Side-chain swaps in a minibinder against a metal-binding protein

A tyrosine stands out on one helix of the target, a metal-binding protein, offering both an aromatic ring to lean on and a hydroxyl for hydrogen bonding. Beside it runs a nonpolar surface of leucines, isoleucines and valines, bordered by histidines and charged residues. All structures and binding effects described here come from computation, and none has been measured.

The target sequence is: MQKEELLHLHMLLVHIKKYYEGTTGEEVPTDQYNALHISPVHIHKNKISHKKAILTLGGEVVQHIRSHHNPYIGHPHDVRSEGVMTEH

The starting 64-residue minibinder is: PSLLDQIDEVAEEVDKLPPEAPGELVEIVEAVVEDLKDGDLTPELLEKIIKVARKIIKKYLGNS

Predicted complex (target, then binder):
């Protein structure tokens, strides 16, 4: 049961990454995740493998998004990526 | 609906979010990473992840 739940969670993270890339035009670097060779379509791999993949992918996605969006999230469409202050 | 059905529903709803939502998606991913690294996946963790995702969806789509 936990393996199937991990598979669905793994798919959710891949979906979020792809959605982010499609809407922002940015490419999320997932070198560590890719090196695992574990993806949601590998349903035969065990839950420990999928948990490792989830943690790895999630970490890389968070790192990328926080590097590119958090410094100025209080301003709407800012075409400059210059962070004056993180926020109020 | 089962927790698996709710995760699939959330995934479909994320795809409907407007272009200005991507920065907030980090909250979903962060909830997964922070809680899962401390232990095994539990029903409570899944419910938390779904709750975080639905909060964001409700913010931009106006319903849950």
């Amino acid at each position: 049961m936990q393996k199937e739940e991990l598979l669905h969670l793994h798919m959710l993270l891949v979906h979020i990454k792809k959605y982010y890339e499609g809407t922002t035009g940015e490419e999320v670097p997932t070198d560590q995740y890719n090196a695992l060779h574990i993806s949601p379509v590998h349903i035969h791999k065990n839950k420990i493998s999928h948990k490792k993949a989830i943690l790895t992918l999630g970490g890389e996605v968070v790192q990328h998004i926080r590097s590119h969006h958090n410094p100025y999230i209080g301003h709407p469409h800012d075409v400059r990526s210059e962070g004056v202050m993180t926020e109020h | 609906p089962s927790l698996l059905d709710q995760i699939d529903e959330v995934a479909e709803e994320v795809d409907k979010l407007p272009p200005e939502a991507p920065g907030e998606l980090v909250e979903i991913v962060e909830a997964v990473v922070e809680d899962l690294k401390d232990g095994d996946l539990t029903p409570e963790l899944l419910e938390k992840i779904i709750k975080v995702a639905r909060k964001i969806i409700k913010k931009y789509l106006g319903n849950s």

The binder's first helix lies along target H8, L12, H15 and Y19. Its second helix crosses target L13 and I16 and follows the stretch from K51 to R66, while the next loop and the third helix meet target E5, L6 and L9. Each variant makes its swaps in the baseline, the best binder so far, which at first is the starting design.

Swapping D to Y at position 15 leaves predicted binding about the same. The aspartate, on the first helix, rests against target H15, whereas the tyrosine leans on target Y19. Binder A11 loses its backbone hydrogen bond to target H15, and binder D40 its salt bridge to target K51, so gains and losses may cancel. The baseline keeps D15.

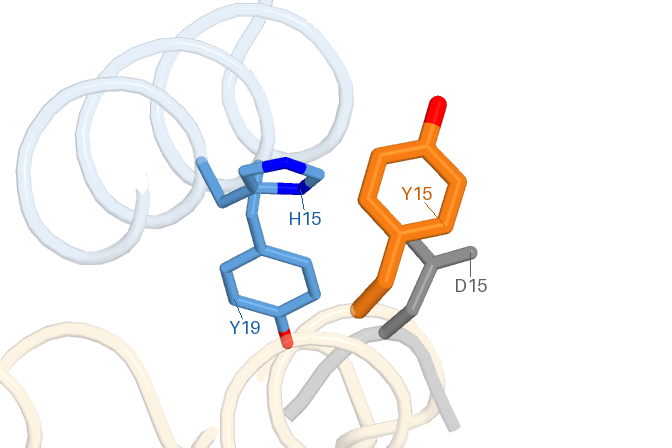
D to Y at position 15, with the old side chain in gray, the new one in orange, and target H15 and Y19 in blue. These views use one predicted model apiece and draw its polar contacts as dashes; the description keeps to bonds found in a majority of the models.

With A to G at position 11, the variant ranks level with the baseline. Removing this first-helix methyl group ends its packing against target H15, but the backbone hydrogen bond to that histidine survives. The methyl appears to contribute little, and the swap is not adopted.

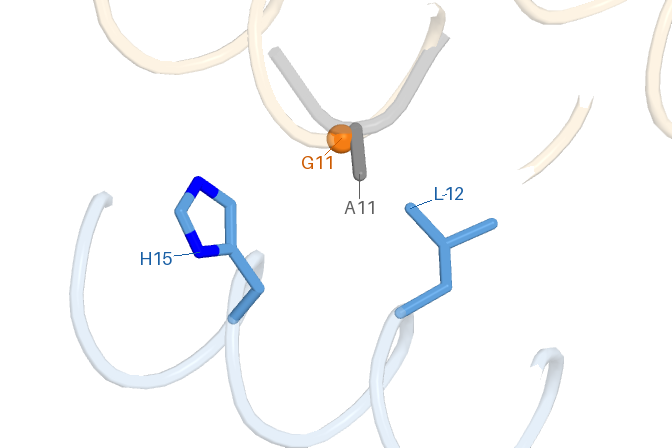
A to G at position 11, beside target L12 and H15.

Changing V to I at position 14 is predicted to boost binding. Valine, late in the first helix, touches target H15 and Y19, while isoleucine touches I16 and Y19. Its extra carbon plausibly extends the side chain onto the nonpolar surface while preserving a similar branched shape. This variant becomes the baseline.

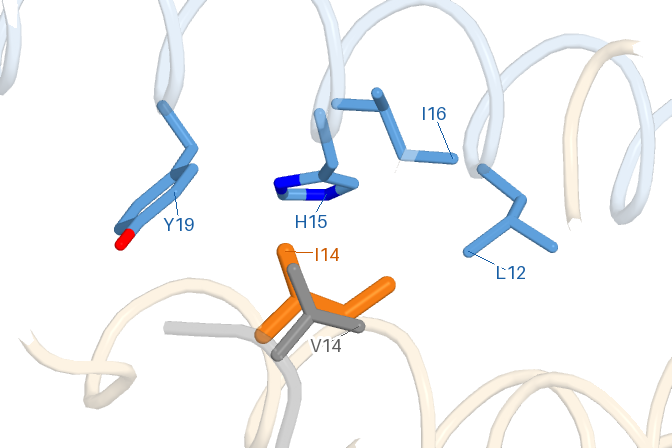
V to I at position 14, with target L12, H15, I16 and Y19.

Predicted affinity holds steady after A to Y at position 11. Where alanine meets only target H15, tyrosine spreads over M11, L12 and H15 and makes a backbone hydrogen bond to the histidine. Binder V10 also reaches target L12. The broader contact brings no evident benefit, and since glycine is tolerated too, size seems unimportant here. A11 stays.

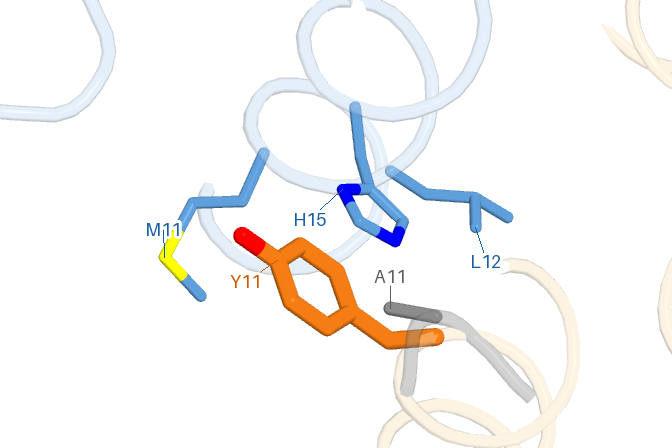
A to Y at position 11, near target M11, L12 and H15.

Trimming L to A at position 4 makes little difference to computed binding. Leucine, near the start of the first helix, lies against target E4, E5 and H8, and alanine retains only H8. Charged glutamates probably offer little reward for nonpolar packing, so those contacts are cheap to lose. The baseline is unchanged.

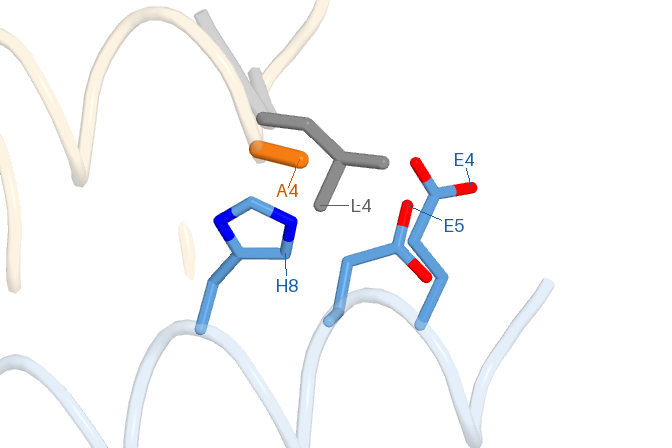
L to A at position 4, with target E4, E5 and H8.

The variant with V to L at position 29 is predicted to bind worse. From the middle of the second helix, valine fits among target L13, I16, G58, V61 and V62. Leucine keeps these neighbors except G58. Glycine lets another helix approach closely, and the compact valine may suit that tight spacing better than a longer side chain does. V29 is retained.

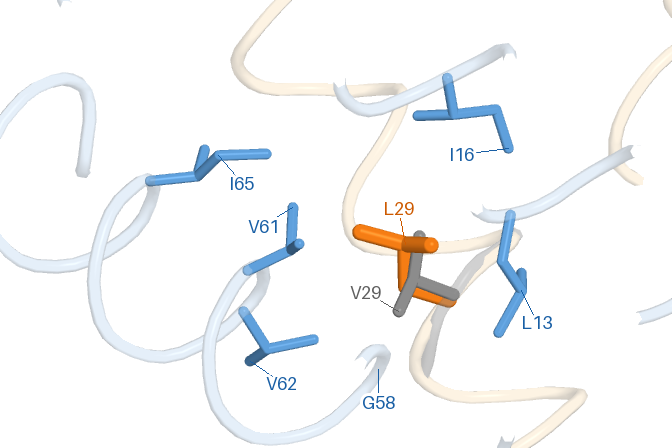
V to L at position 29, among target L13, I16, G58, V61, V62 and I65.

On swapping L to W at position 25, computed binding goes down sharply. Both side chains reach from the second helix to target I16 and Y19, and farther along, binder K37 parts from target L55. These contacts hardly explain so large a drop, although the bulky indole may disturb how the helix sits. Leucine remains.

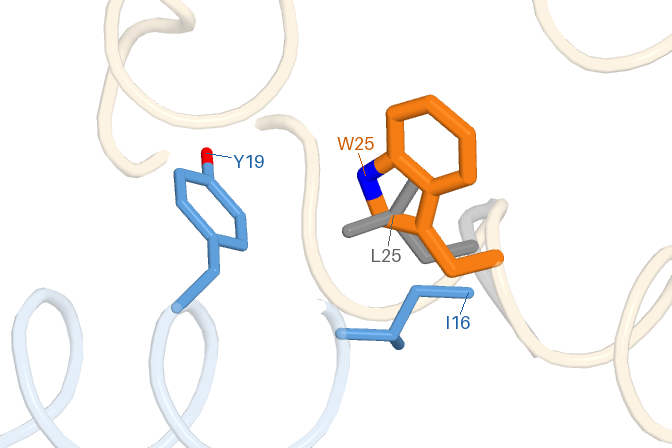
L to W at position 25, next to target I16 and Y19.

A swap of G to R at position 23 has no appreciable effect on the ranking. Glycine, early in the second helix, only grazes target I65 and H69, while arginine rests against H69, a loop residue. Contact at this margin seems to add little, and the swap is set aside.

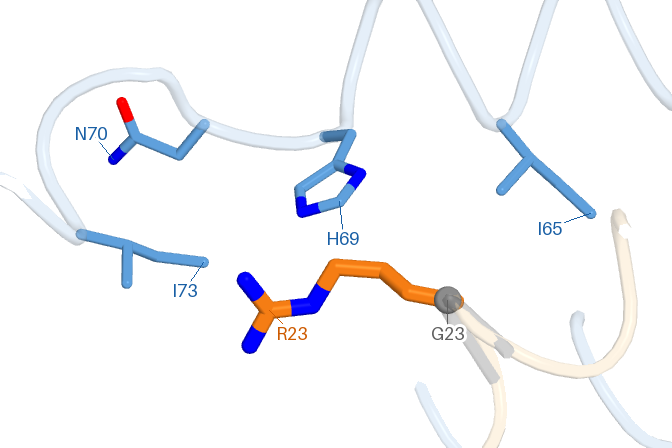
G to R at position 23, with target I65, H69, N70 and I73.

Changing L to E at position 36 is predicted to diminish binding. Leucine, late in the second helix, nestles among target L6, K51, I54 and L55, with a backbone hydrogen bond to K51. Glutamate keeps only the L55 contact and forms no salt bridge with the lysine. Nearby, binder L41 trades target E5 and L9 for K51, binder L46 gains target M1, and binder K37 loses target L55. A carboxylate is probably ill suited to this largely nonpolar pocket, and L36 stays.

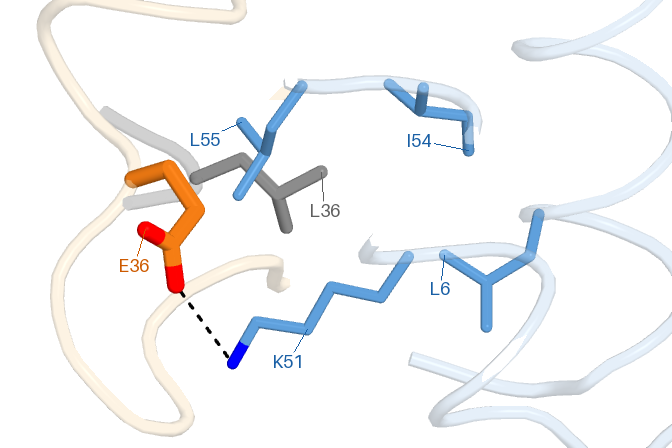
L to E at position 36, among target L6, K51, I54 and L55.

Combining D to S at position 15 with L to F at position 41 gives a variant that ranks far worse. Position 15 only brushes target H15 and Y19 with either residue. In the binder's loop, phenylalanine keeps leucine's contacts with target E5, L6 and L9 and adds Q2, but binder V29 loses target V61 and binder K37 loses target L55. The ring may shift the second helix, or serine may weaken the first, and this pair cannot tell us which. Neither swap is kept.

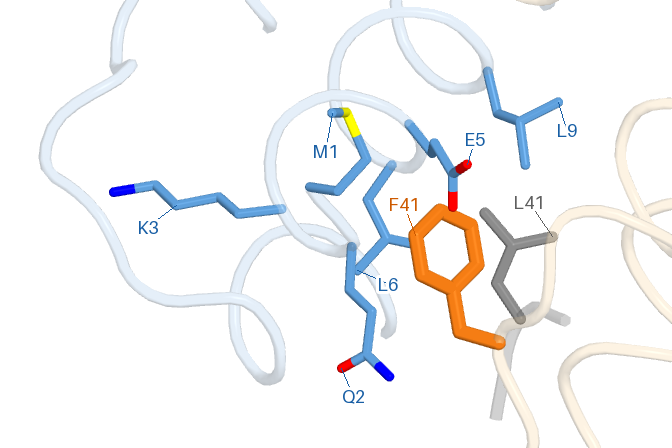
L to F at position 41, with target M1, Q2, K3, E5, L6 and L9.

With L to V at position 41 and I to V at position 49, predicted affinity increases. Binder V41 still meets target E5 and L6 but exchanges L9 for Q2. On the third helix, isoleucine presses on target L9, whereas valine only skims L9 and L12. Binder V29 again loses target V61, so that loss need not be costly. Smaller side chains may let this end of the binder settle more comfortably, though neither swap can be credited alone. Both enter the baseline, alongside I14.

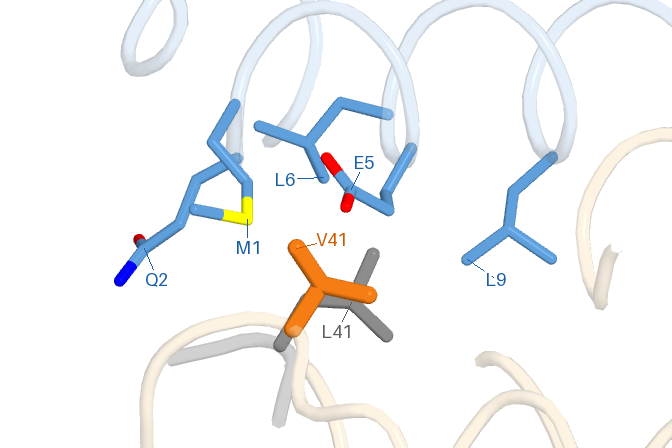
L to V at position 41, with target M1, Q2, E5, L6 and L9.

A variant carrying L to M at position 17 is predicted to bind about as well as the baseline. In the loop after the first helix, both residues hydrogen bond to target Y19 through the backbone, and methionine adds packing against it. The extra contact may be offset by the cost of ordering a flexible side chain. The baseline keeps leucine.

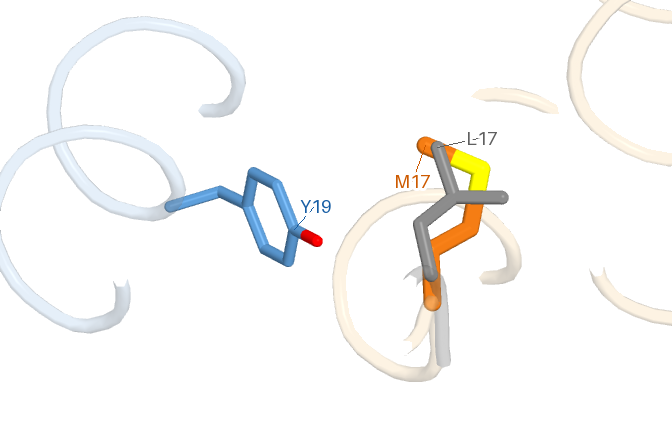
L to M at position 17, beside target Y19.

After P to A at position 22, computed binding goes up. Proline, at the start of the second helix, touches target Y20, T23 and T24, while alanine touches only Y20. The contacts alone do not account for the gain. Removing the rigid ring may ease crowding near the threonines or let the backbone relax. A22 is carried forward.

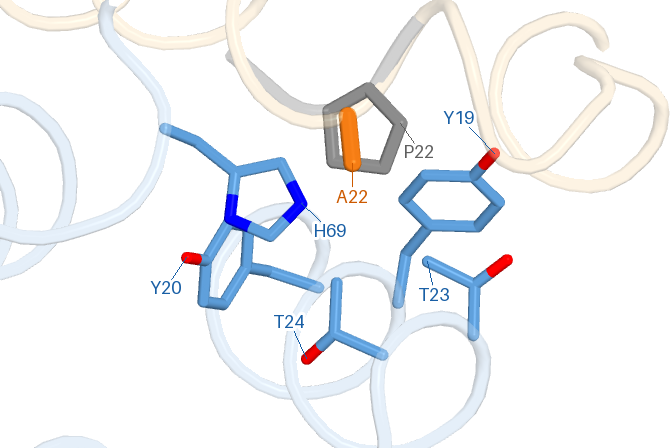
P to A at position 22, with target Y19, Y20, T23, T24 and H69.

Swapping I to N at position 7 is predicted to diminish binding greatly. Isoleucine on the first helix covers target H8 and L12, and asparagine replaces that packing with a hydrogen bond to the H8 backbone. Binder V49 gains target L9, but binder V32 loses target L9 and L13, and binder K37 loses target L55. The new bond apparently cannot repay the lost nonpolar contact and the cost of taking an amide out of water. I7 is retained.

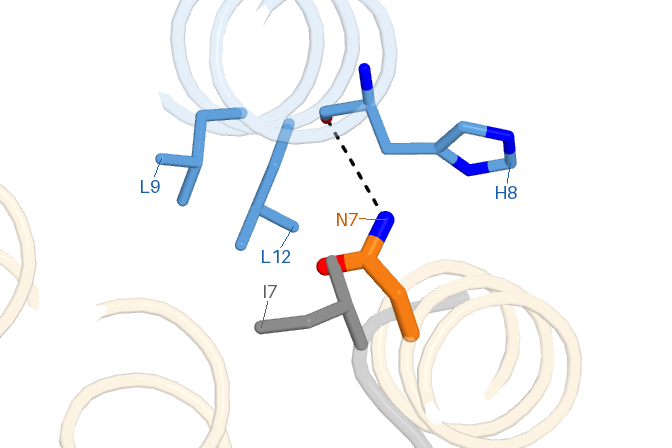
I to N at position 7, near target H8, L9 and L12.

Together, D to L at position 8 and V to L at position 26 leave predicted affinity essentially unchanged. Binder L8 packs against target H8 in place of the aspartate's hydrogen bond. On the second helix, L26 keeps target V62 and I65 and adds R66, while binder E30 loses its contact with target V62. The swaps may each be neutral or may offset one another, and neither is adopted.

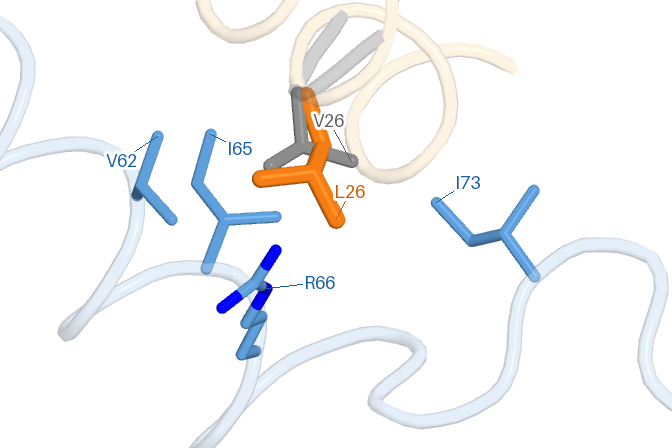
V to L at position 26, with target V62, I65, R66 and I73.

The ranking scarcely moves with L to D at position 4. Leucine touches target E4, E5 and H8; aspartate still touches E5 and H8 but puts its negative charge close to both glutamates. Water may screen the repulsion at this edge of the site, which also tolerates alanine. L4 stays in the baseline.

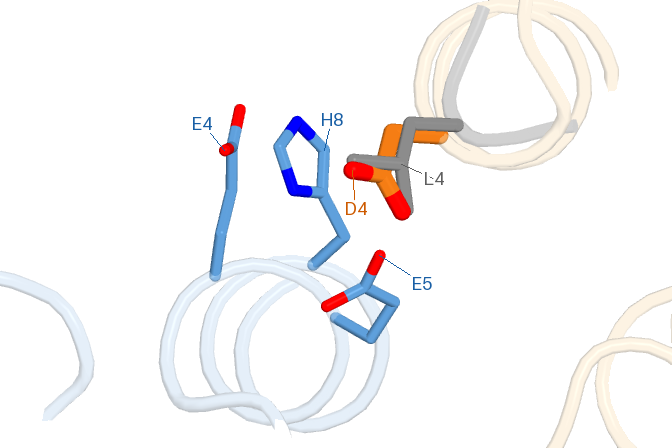
L to D at position 4, beside target E4, E5 and H8.

When L to A at position 36 is paired with L to I at position 46, predicted affinity decreases. Alanine preserves the backbone hydrogen bond to target K51 and the contact with L55, but gives up packing against L6, K51 and I54. Position 46, on the third helix, meets target E5 and L9 either way. Binder V41 loses target Q2 and E5, while binder P19 gains target T23. An underfilled pocket would agree with the glutamate result at position 36, although a cost from I46 cannot be excluded. Both leucines remain.

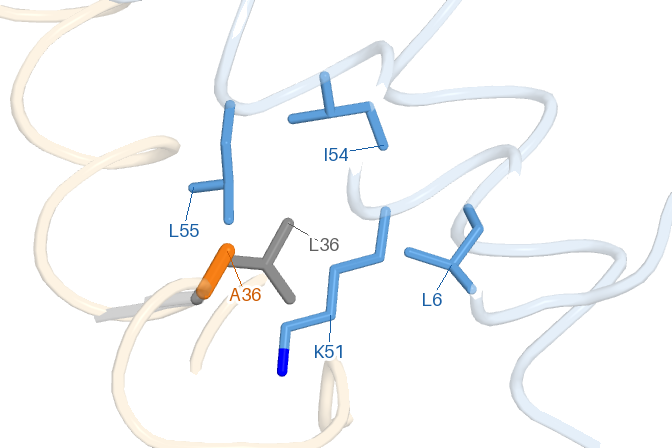
L to A at position 36, among target L6, K51, I54 and L55.

Changing G to D at position 39 leaves computed binding much as it was. This loop position hydrogen bonds to target K51 through its backbone with either residue, which may explain the tolerance. Aspartate adds no salt bridge, and binder L36 loses contact with target L55. The swap is not kept.

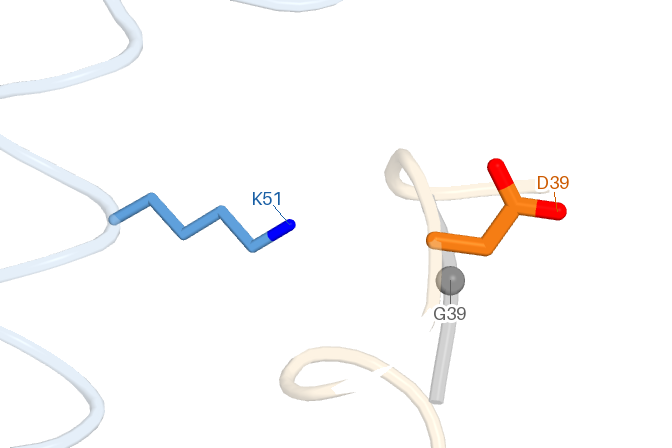
G to D at position 39, next to target K51.

The best design overall carries V to I at position 14, P to A at position 22, L to V at position 41 and I to V at position 49. It ranks far better than the start, and its interface is predicted with confidence.

Its sequence is: PSLLDQIDEVAEEIDKLPPEAAGELVEIVEAVVEDLKDGDVTPELLEKVIKVARKIIKKYLGNS

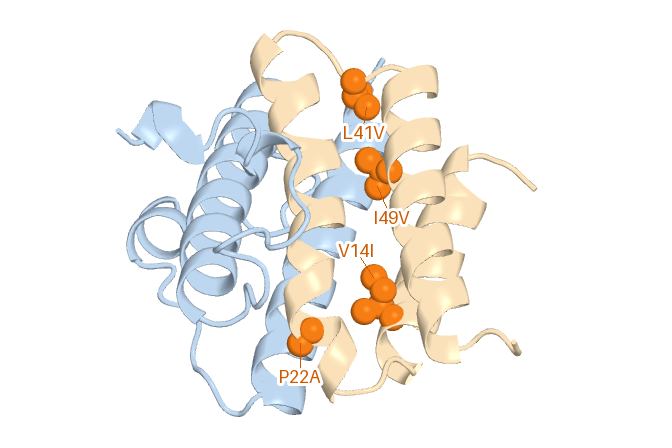
The whole final complex, with the target in pale blue, the binder in pale orange, and the side chains that differ from the start as orange spheres.

Against this target, the predictions favor aliphatic side chains of closely matched size along the center of the interface. These are binder I7 against target H8 and L12, binder I14 and L25 against target I16 and Y19, binder V29 beside target G58, and binder L36 in the pocket of target L6, K51, I54 and L55. Toward the ends, they favor alanine at binder position 22 and valines at 41 and 49, taken as a pair. Modelled backbone hydrogen bonds to target H15, Y19 and K51, and a salt bridge from binder E30 to target R66, surround this packing.

Binder positions 4, 11, 15, 17, 23 and 39 accept the single swaps tried without predicted gain. The changes to avoid are a polar residue at 7, a negative charge at 36, and extra bulk such as tryptophan at 25 or leucine at 29. Phenylalanine at 41 and alanine at 36 also warrant caution, though each appears only alongside another swap. Across the site, the predictions favor a side chain that fits its space over one that simply touches more of the target.